Engineering an antibody Fv against a halobacterial output domain

The starting design was an antibody Fv that sat across the strands and neighbouring loops of its target, a halobacterial output domain-containing protein from Halococcus.

Target sequence: MSTTESLTNRERVENALAALLETDENGNSYRYFRASDLNDIDPEVSGAIAGSHLPTIEEESPLSNGLVVDRYTDTDCGPTLWTVRREQ

Starting design: VH: EVQLVESGGGVVQPGGSLRLSCVASGFTVSSYVMNWVRQAPGKGLEWVAFVIGKGGNQYYAESVRGRFTISRDDSKNTVFLQMDSLRPEDTAIYYCAKEIHIYDGGDELIGMYHWGQGTLVTVSS VL: QSALTQPASVSGSPGQSITISCTGTSSDVGFLDYVSWYRQHPGEAPKAIIFDVSKRASGISNRFSGSKFGNTASLTISGLQAEDEADYYCAALGRNIPSLFGGGTKVTVL

Computed backbone of the complex, before any changes:
């Protein structure tokens, strides 16, 4: 019987970000996304879950796996548009 | 009010290098996404690179990644484009453009509202 | 990435209306509602005329209007005037590019 390990919400968001980069059909080095777009990658990652972690992920970028997350828009009142890429 | 002035264009042989400058006035470059956009003679517009205002991370079109470097000097309110390993297809007028991100009643305007006059780069043998 | 598809040229007589199409994919024009239009007179830098599909830039006449349906955006110029003769470019924010430009449309006023 295999053992299934539970992922934290932060780990799910980071995995969804890495997977988002891998779904680019053109192989481009970065992507724009909204927090809600991560739900299309992992149904357990709601827009609220993603949104609660993305600011901290941005501040800690580059992450140990090489991901870099930036806030593209700077407004508090509309949906934030983010970018994700790999380091260099 | 807002002004962007590009300079540093010229004629260079393939494989050569040039450094473009964009001096800004009327706003602080580190508060906005700043872009380089190019236009080959008789052709359309092509986005080249931008630098994020907060944090200063750089983003590139695939056609220039690894050869061009965008940067800025906040003390001089200036954005740069270092172009290395230049090719004939890099021949273009290079424009500096300020991204606009304005909240307007639940809408956010995104686009390149302010443009410089451009500087011509010619790569030929 | 391929440029967005625009007609190479469009012409009209003074006072008429013309429409310029801009067709992309779900990864760009169909991605979000960040479609912009730029006008470029010969020898000049581009000038923004429309943001966010339909919002006119400051100082742009209400003769200019924009719309989008699916993966196609449209710019309409009503009451065509001589100064409208220029090149027009659409641009869309794509999933991996801040401005994917169209190939441009030359507008001629007859």
């Amino acid at each position: 019987m295999s053992t299934t390990e539970s992922l934290t919400n932060r780990e799910r968001v980071e995995n969804a970000l890495a997977a988002l980069l891998e779904t680019d059909e053109n192989g481009n080095s970065y992507r724009y996304f909204r927090a809600s777009d991560l739900n299309d990658i992992d149904p357990e990652v709601s827009g609220a879950i993603a949104g609660s972690h993305l600011p901290t992920i941005e501040e800690e970028s580059p992450l140990s796996n090489g991901l870099v997350v930036d806030r593209y828009t700077d407004t508090d009142c509309g949906p934030t548009l983010w970018t994700v890429r790999r380091e260099q | 009010e807002v002004q962007l002035v590009e300079s540093g264009g010229g004629v260079v042989q393939p494989g050569g290098s040039l450094r473009l400058s964009c001096v800004a006035s009327g706003f602080t470059v580190s508060s906005y996404v700043m872009n380089w956009v190019r236009q080959a003679p008789g052709k359309g517009l092509e986005w080249v690179a931008f630098v994020i205002g907060k944090g200063g991370n750089q983003y590139y079109a695939e056609s220039v990644r690894g050869r061009f470097t965008i940067s800025r000097d906040d003390s001089k309110n200036t954005v740069f484009l270092q172009m290395d390993s230049l090719r004939p297809e890099d021949t273009a007028i290079y424009y500096c453009a300020k991204e606009i991100h304005i909240y307007d009643g639940g809408d956010e305007l995104i686009g390149m509202y302010h443009w410089g006059q451009g500087t011509l780069v010619t790569v030929s043998s | 990435q391929s440029a967005l598809t625009q007609p190479a040229s469009v012409s009209g007589s003074p006072g008429q209306s013309i429409t310029i199409s801009c067709t992309g994919t779900s990864s760009d024009v169909g991605f979000l509602d960040y479609v912009s239009w730029y006008r470029q007179h010969p020898g000049e830098a581009p000038k923004a005329i429309i943001f966010d599909v339909s919002k006119r830039a400051s100082g742009i006449s209400n003769r200019f209007s924009g719309s989008k349906f699916g993966n196609t955006a449209s710019l309409t110029i009503s009451g065509l005037q001589a100064e409208d003769e220029a090149d027009y470019y659409c641009a869309a924010l794509g999933r991996n590019i801040p401005s994917l430009f169209g190939g441009g449309t030359k507008v001629t006023v007859l």

Residues are numbered sequentially along each chain, not by an antibody convention. All structures and binding effects described here were computed and would need confirmation by experiment.

Heavy-chain Val33, Phe50, Ile52 and Glu99 gathered around target Tyr72. Heavy-chain Asn57 and Tyr59 met the strands near target Asp70 and Thr83, while heavy-chain CDR3 reached the loop around target Thr75. Light-chain CDR3 ran alongside target Tyr30, Arg31 and Tyr32. Each candidate was made from, and compared with, the best design up to that point, called the parent sequence.

The first candidate changed light-chain asparagine 96 to histidine, in CDR3. Carrying this substitution, the modelled complex appeared about as stable as that of the parent sequence. Histidine kept the hydrogen bond to target Asp24 and leaned against target Asn28 and Arg31, but the backbone bond to target Tyr30 disappeared. The exchange seemed even, and asparagine stayed.

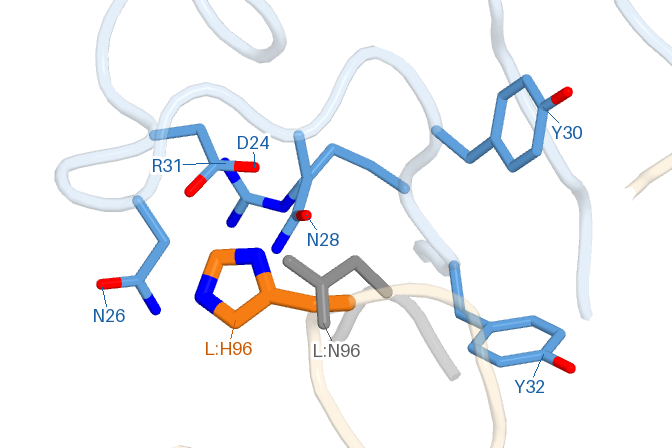
Light-chain asparagine 96 to histidine near target Asp24, Asn28 and Arg31, with the old side chain gray, the new one orange and target residues blue. These views use one predicted model apiece and draw its polar contacts as dashes; the description keeps to bonds found in a majority of the models.

The next candidate combined heavy-chain glycine 55 to lysine with light-chain arginine 95 to lysine. Predicted binding was greatly improved. Glycine had made no lasting contact from CDR2, whereas heavy-chain Lys55 hydrogen-bonded to the backbone of target Glu58, Glu59 and Ser61. These lie at the end of a helix, where exposed carbonyls suit a positive charge. Light-chain Lys95 kept the backbone pairing with target Tyr32 and appeared to ease a close approach of like charges with target Arg31. Either substitution could have contributed, and both entered the parent sequence.

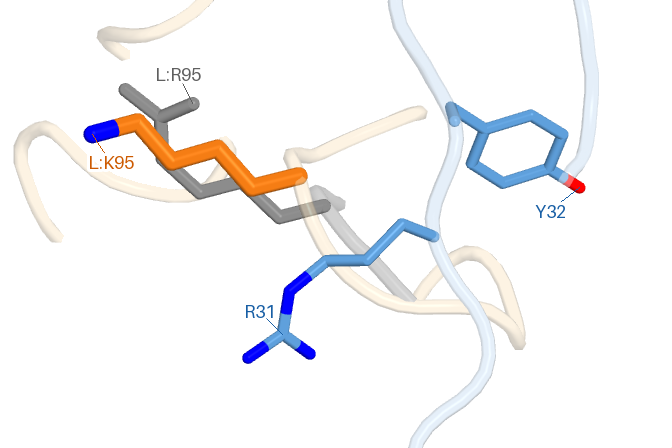
Light-chain arginine 95 to lysine beside target Arg31 and Tyr32.

Heavy-chain glutamine 58 to tryptophan, in CDR2, looked like an even trade in the prediction. The backbone hydrogen bond to target Arg85 survived, and the indole added contact with that residue, but heavy-chain Arg65 let go of target Tyr30. A bond made through the backbone can tolerate quite different side chains, which may explain the indifference. Glutamine was retained.

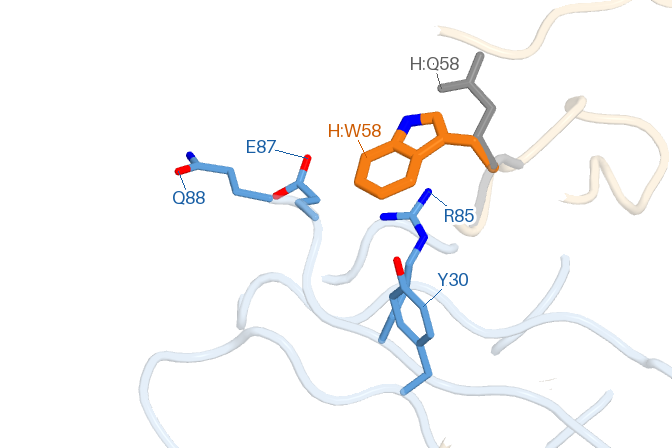
Heavy-chain glutamine 58 to tryptophan near target Arg85.

Changing heavy-chain glutamate 108 to aspartate, in CDR3, yielded a binder predicted to grip the target more firmly than the parent sequence. Glutamate had hydrogen-bonded to the backbone of target Asp74. Aspartate bonded to the backbone of both Asp74 and Thr75, and heavy-chain Ile100 settled against target Thr73. The shorter side chain probably placed the same charge better against this loop. The substitution was carried forward.

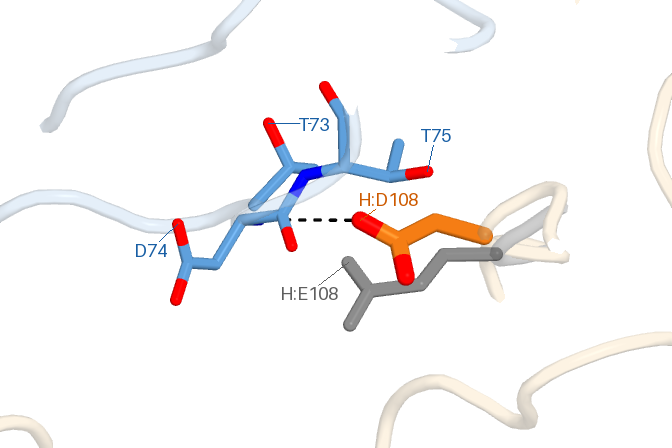
Heavy-chain glutamate 108 to aspartate beside target Thr73, Asp74 and Thr75.

In the candidate pairing heavy-chain glutamine 58 to tryptophan with heavy-chain aspartate 107 to serine, the computed association was weaker than in the parent sequence. Tryptophan again lay against target Arg85. Aspartate had only grazed target Thr75 and Cys77, serine made no stable contact, and heavy-chain Ile100 left target Thr73. Since tryptophan had been neutral earlier, suspicion fell on serine, although it was never tested alone. Neither was kept.

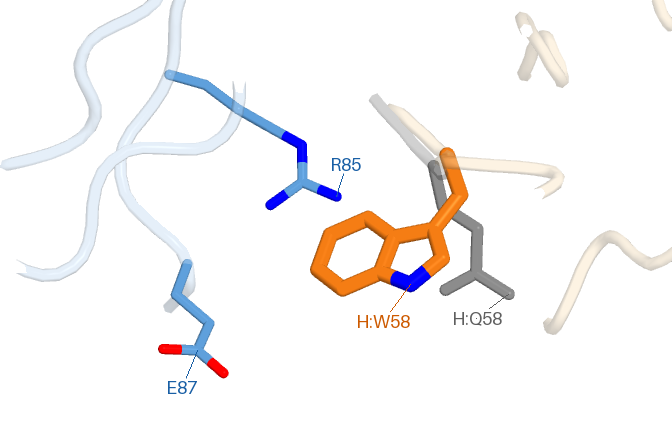
Heavy-chain glutamine 58 to tryptophan near target Arg85 and Glu87.

With light-chain tyrosine 34 changed to aspartate, in CDR1, the modelled complex appeared less stable than that of the parent sequence. Tyrosine had brushed target Pro79 and Leu81, and aspartate touched neither. Light-chain Leu93 also lost target Leu81, and heavy-chain Ile100 lost target Tyr72 and Thr73. The ring may have supported these neighbours in a way that a small charged group could not.

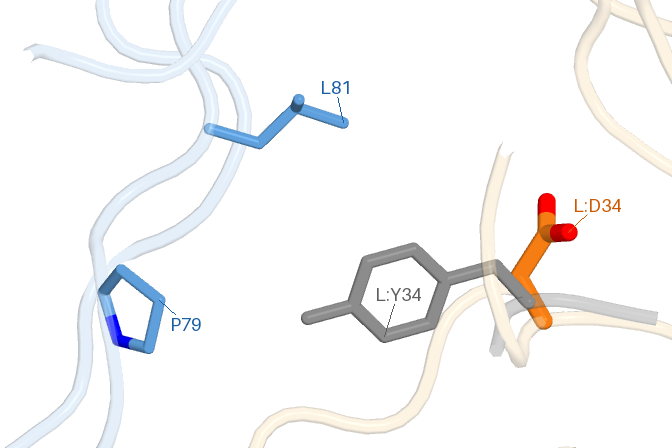
Light-chain tyrosine 34 to aspartate near target Pro79 and Leu81.

Another candidate joined heavy-chain glutamine 58 to tryptophan with heavy-chain histidine 101 to tyrosine. Predicted binding was severely impaired. Tryptophan met target Arg85 as before. Histidine, in CDR3, had made no persistent contact, while tyrosine reached target Thr73 and Thr75 and hydrogen-bonded to the backbone of target Pro79. However, the Fv shifted, separating heavy-chain Tyr59 from target Thr83 and heavy-chain Ile100 from target Tyr72. The new contacts apparently did not repay that disturbance.

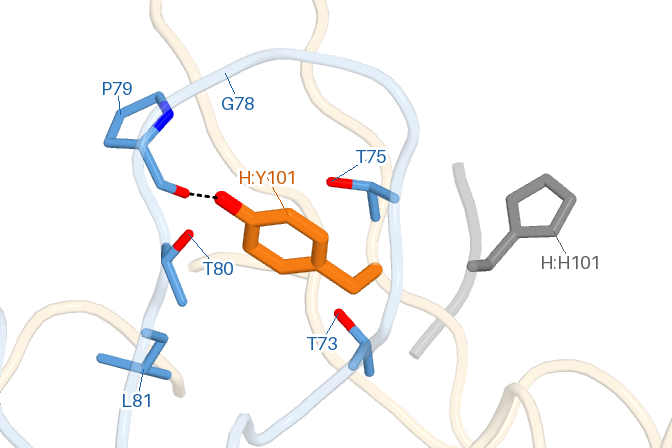
Heavy-chain histidine 101 to tyrosine near target Thr73, Thr75 and Pro79, with the old binder laid onto the new pose.

Heavy-chain lysine 55 to leucine looked like a large step backward in the prediction. Leucine cannot donate side-chain hydrogen bonds, so the links to the backbone of target Glu58, Glu59 and Ser61 gave way to a glancing contact with Ser61. This single substitution suggested that the lysine mattered in its own right, and it remained in the parent sequence.

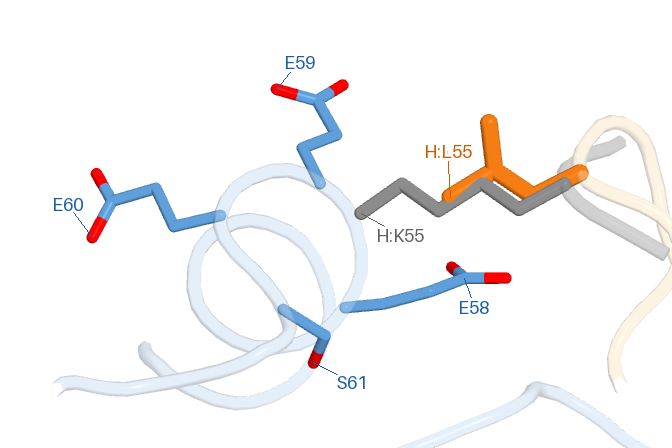
Heavy-chain lysine 55 to leucine beside target Glu58, Glu59, Glu60 and Ser61.

On its own, heavy-chain histidine 101 to tyrosine gave a binder expected to hold the target far less firmly than the parent sequence. Neither side chain touched the target consistently, so direct contacts did not explain the loss. Heavy-chain Asp108 lost its bond to target Asp74, perhaps reflecting a disturbed CDR3. Tyrosine alone could thus have accounted for the earlier result with tryptophan.

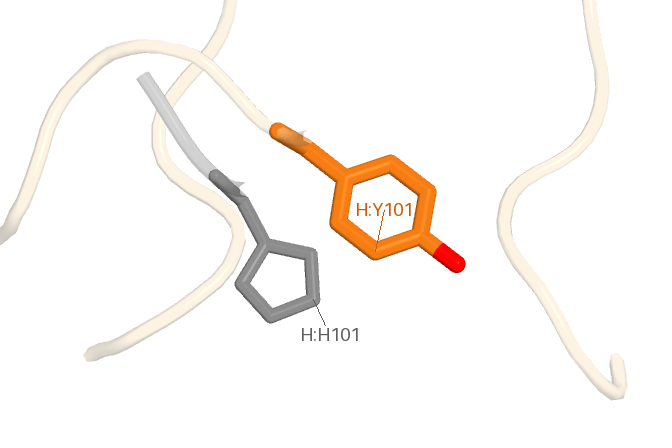
Heavy-chain histidine 101 to tyrosine, with no target residue close enough to be drawn.

In the candidate changing heavy-chain phenylalanine 50 to tryptophan, the computed association was much weaker than in the parent sequence. Phenylalanine had rested against target Tyr72 from CDR2, but tryptophan met target Tyr30 instead. The Fv moved, and heavy-chain Tyr59 lost its hold on target Thr83. The larger ring probably did not fit beside Tyr72.

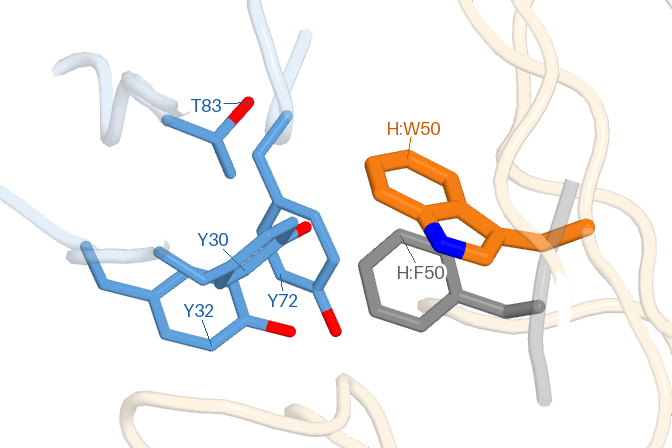
Heavy-chain phenylalanine 50 to tryptophan near target Tyr30, Tyr32 and Tyr72.

Carrying heavy-chain asparagine 57 to tyrosine, the modelled complex appeared far less stable than that of the parent sequence. Tyrosine still covered target Val68 and Asp70 and extended to Arg85, but gave up the hydrogen bond to Asp70. As the pose changed, heavy-chain Gln58 and Tyr59 lost their bonds to target Arg85 and Thr83, respectively. A compact polar donor seemed to suit these strands better than an aromatic ring.

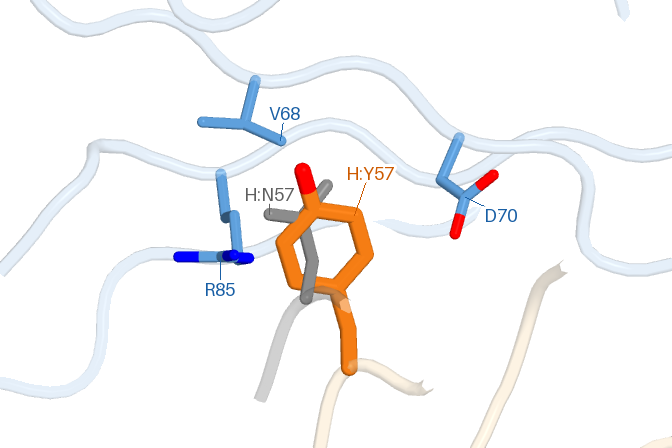
Heavy-chain asparagine 57 to tyrosine against target Val68, Asp70 and Arg85.

For light-chain leucine 32 to arginine, in CDR1, predicted binding was markedly impaired. Leucine had lain against target Arg34. Arginine formed a salt bridge with target Asp37 but brought its positive charge close to Arg34, and heavy-chain CDR3 lost contacts with target Tyr72, Thr73 and Asp74. Repulsion and rearrangement plausibly outweighed the salt bridge.

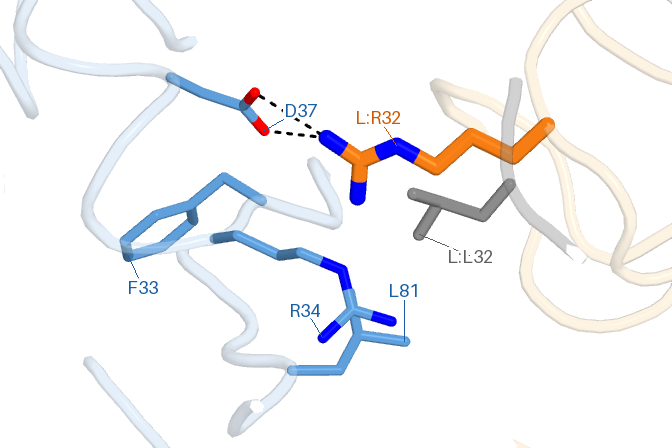
Light-chain leucine 32 to arginine near target Arg34 and Asp37.

Heavy-chain valine 33 to leucine, in CDR1, looked like a major setback in the prediction. Leucine still touched target Tyr72, but the Fv shifted, and heavy-chain Phe50 and Ile100 both lost that ring. One extra carbon was apparently enough to crowd the site.

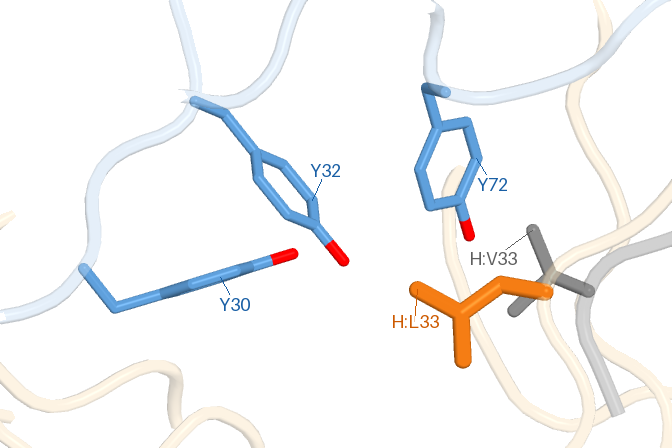
Heavy-chain valine 33 to leucine near target Tyr72, Tyr30 and Tyr32.

Changing heavy-chain tyrosine 59 to valine produced a binder predicted to grip much less firmly than the parent sequence. Tyrosine had spanned target Tyr30, Thr83 and Arg85 and hydrogen-bonded to Thr83. Valine reached only Tyr30, suggesting that nonpolar character could not replace the ring's reach and its hydroxyl.

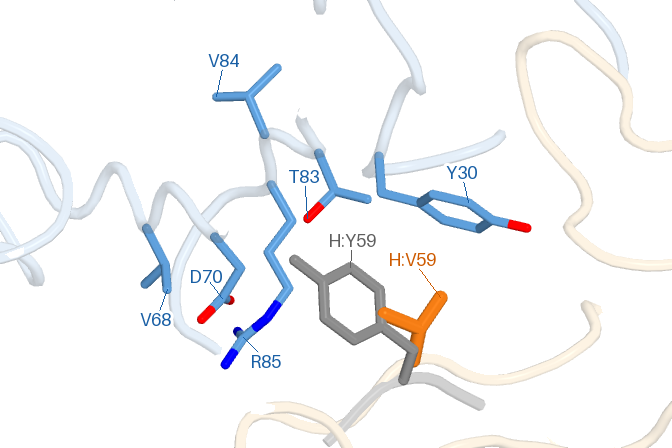
Heavy-chain tyrosine 59 to valine near target Tyr30, Thr83 and Arg85.

In the candidate combining heavy-chain isoleucine 52 to alanine with heavy-chain aspartate 108 to asparagine, the computed association was far weaker than in the parent sequence. No reliable placement of the Fv emerged, so new contacts could not be assigned. Alanine removed bulk that had covered target Asp70 and Tyr72, and asparagine removed the charge facing the backbone of target Asp74 and Thr75. Either or both could have been responsible.

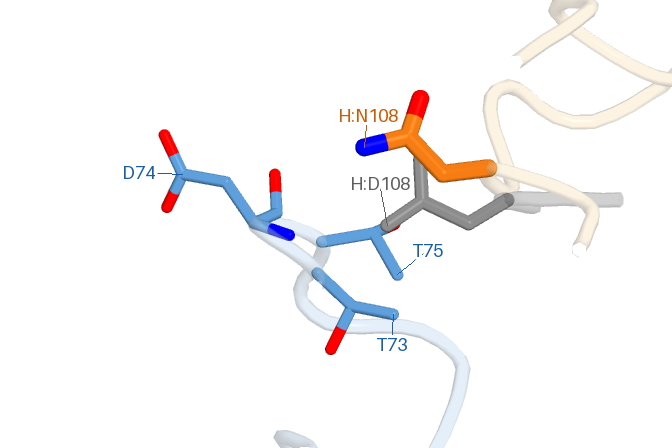
Heavy-chain aspartate 108 to asparagine near target Thr73, Asp74 and Thr75, with the variant laid onto the earlier design's pose.

With heavy-chain valine 33 to methionine and light-chain serine 99 to glycine, the modelled complex appeared less stable than that of the parent sequence. Methionine stayed in contact with target Tyr72, while glycine gave up serine's faint contact with target Tyr32, and the Fv adopted a different pose. As with leucine, a longer side chain may have fitted poorly beside Tyr72, though the glycine's share was unknown.

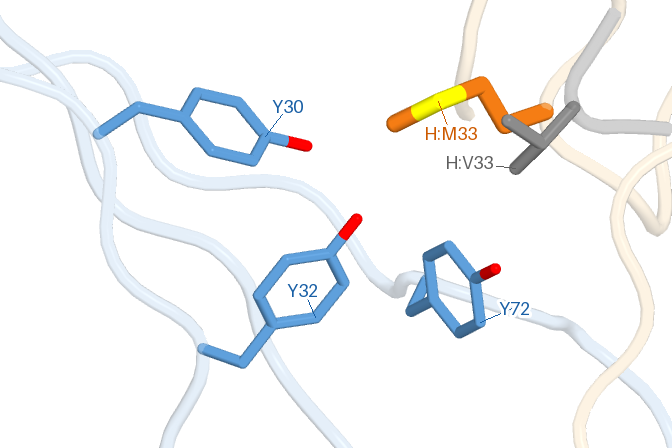
Heavy-chain valine 33 to methionine near target Tyr72, Tyr30 and Tyr32.

For heavy-chain tyrosine 59 to aspartate, predicted binding was sharply impaired. Aspartate made a salt bridge with target Arg31 but abandoned target Tyr30, Thr83 and Arg85, and the Fv shifted. Like valine, it was probably too short to bridge the surface that tyrosine had covered.

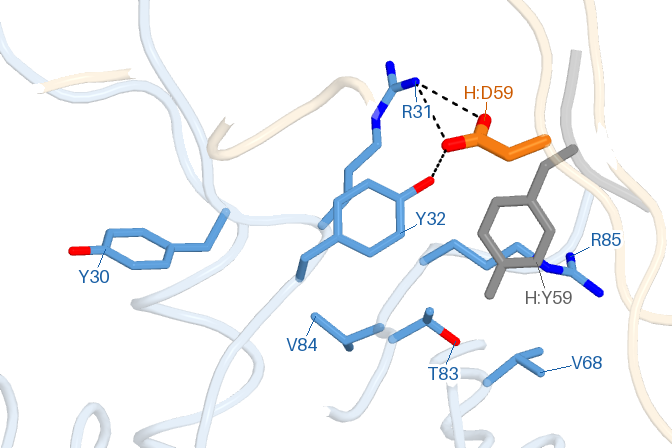
Heavy-chain tyrosine 59 to aspartate near target Tyr30, Arg31, Thr83 and Arg85.

The best design overall therefore carried heavy-chain glycine 55 to lysine, heavy-chain glutamate 108 to aspartate and light-chain arginine 95 to lysine. It was predicted to bind far better than the starting design, with a confidently modelled interface.

Final design: VH: EVQLVESGGGVVQPGGSLRLSCVASGFTVSSYVMNWVRQAPGKGLEWVAFVIGKKGNQYYAESVRGRFTISRDDSKNTVFLQMDSLRPEDTAIYYCAKEIHIYDGGDDLIGMYHWGQGTLVTVSS VL: QSALTQPASVSGSPGQSITISCTGTSSDVGFLDYVSWYRQHPGEAPKAIIFDVSKRASGISNRFSGSKFGNTASLTISGLQAEDEADYYCAALGKNIPSLFGGGTKVTVL

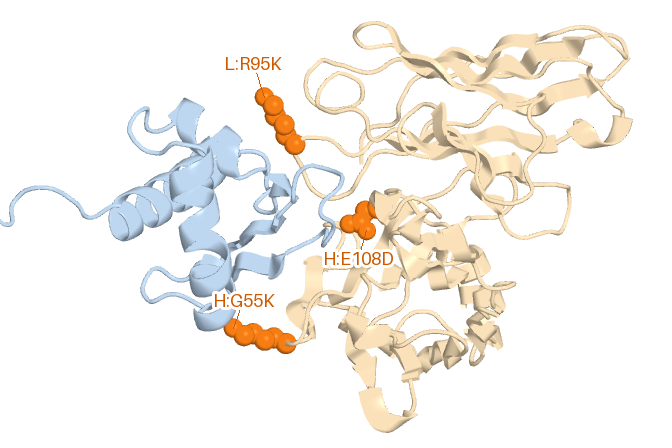
The whole final complex, with the target pale blue, the binder pale orange and the side chains that differ from the start as orange spheres.

For this target, the predictions favored a close fit around its Tyr72, supplied by heavy-chain Val33, Phe50, Ile52, Glu99 and Ile100. Across the target's strands, they favored a small hydrogen-bond donor at heavy-chain position 57 and a long aromatic side chain with a hydroxyl at position 59. Exposed target backbone offered further anchors: the helix end suited lysine at heavy-chain position 55, and the Asp74–Thr75 loop suited a short carboxylate at position 108. The light chain contributed backbone bonds along target Tyr30 to Tyr32, with Lys95 part of the favored combination, and did best with uncharged Leu32 beside target Arg34.

The predictions disfavored larger side chains at heavy-chain positions 33, 50 and 57, smaller ones at 59, and salt bridges gained at the cost of existing fit or nearby repulsion. They also favored keeping heavy-chain His101 and light-chain Tyr34, although neither made much direct contact with the target.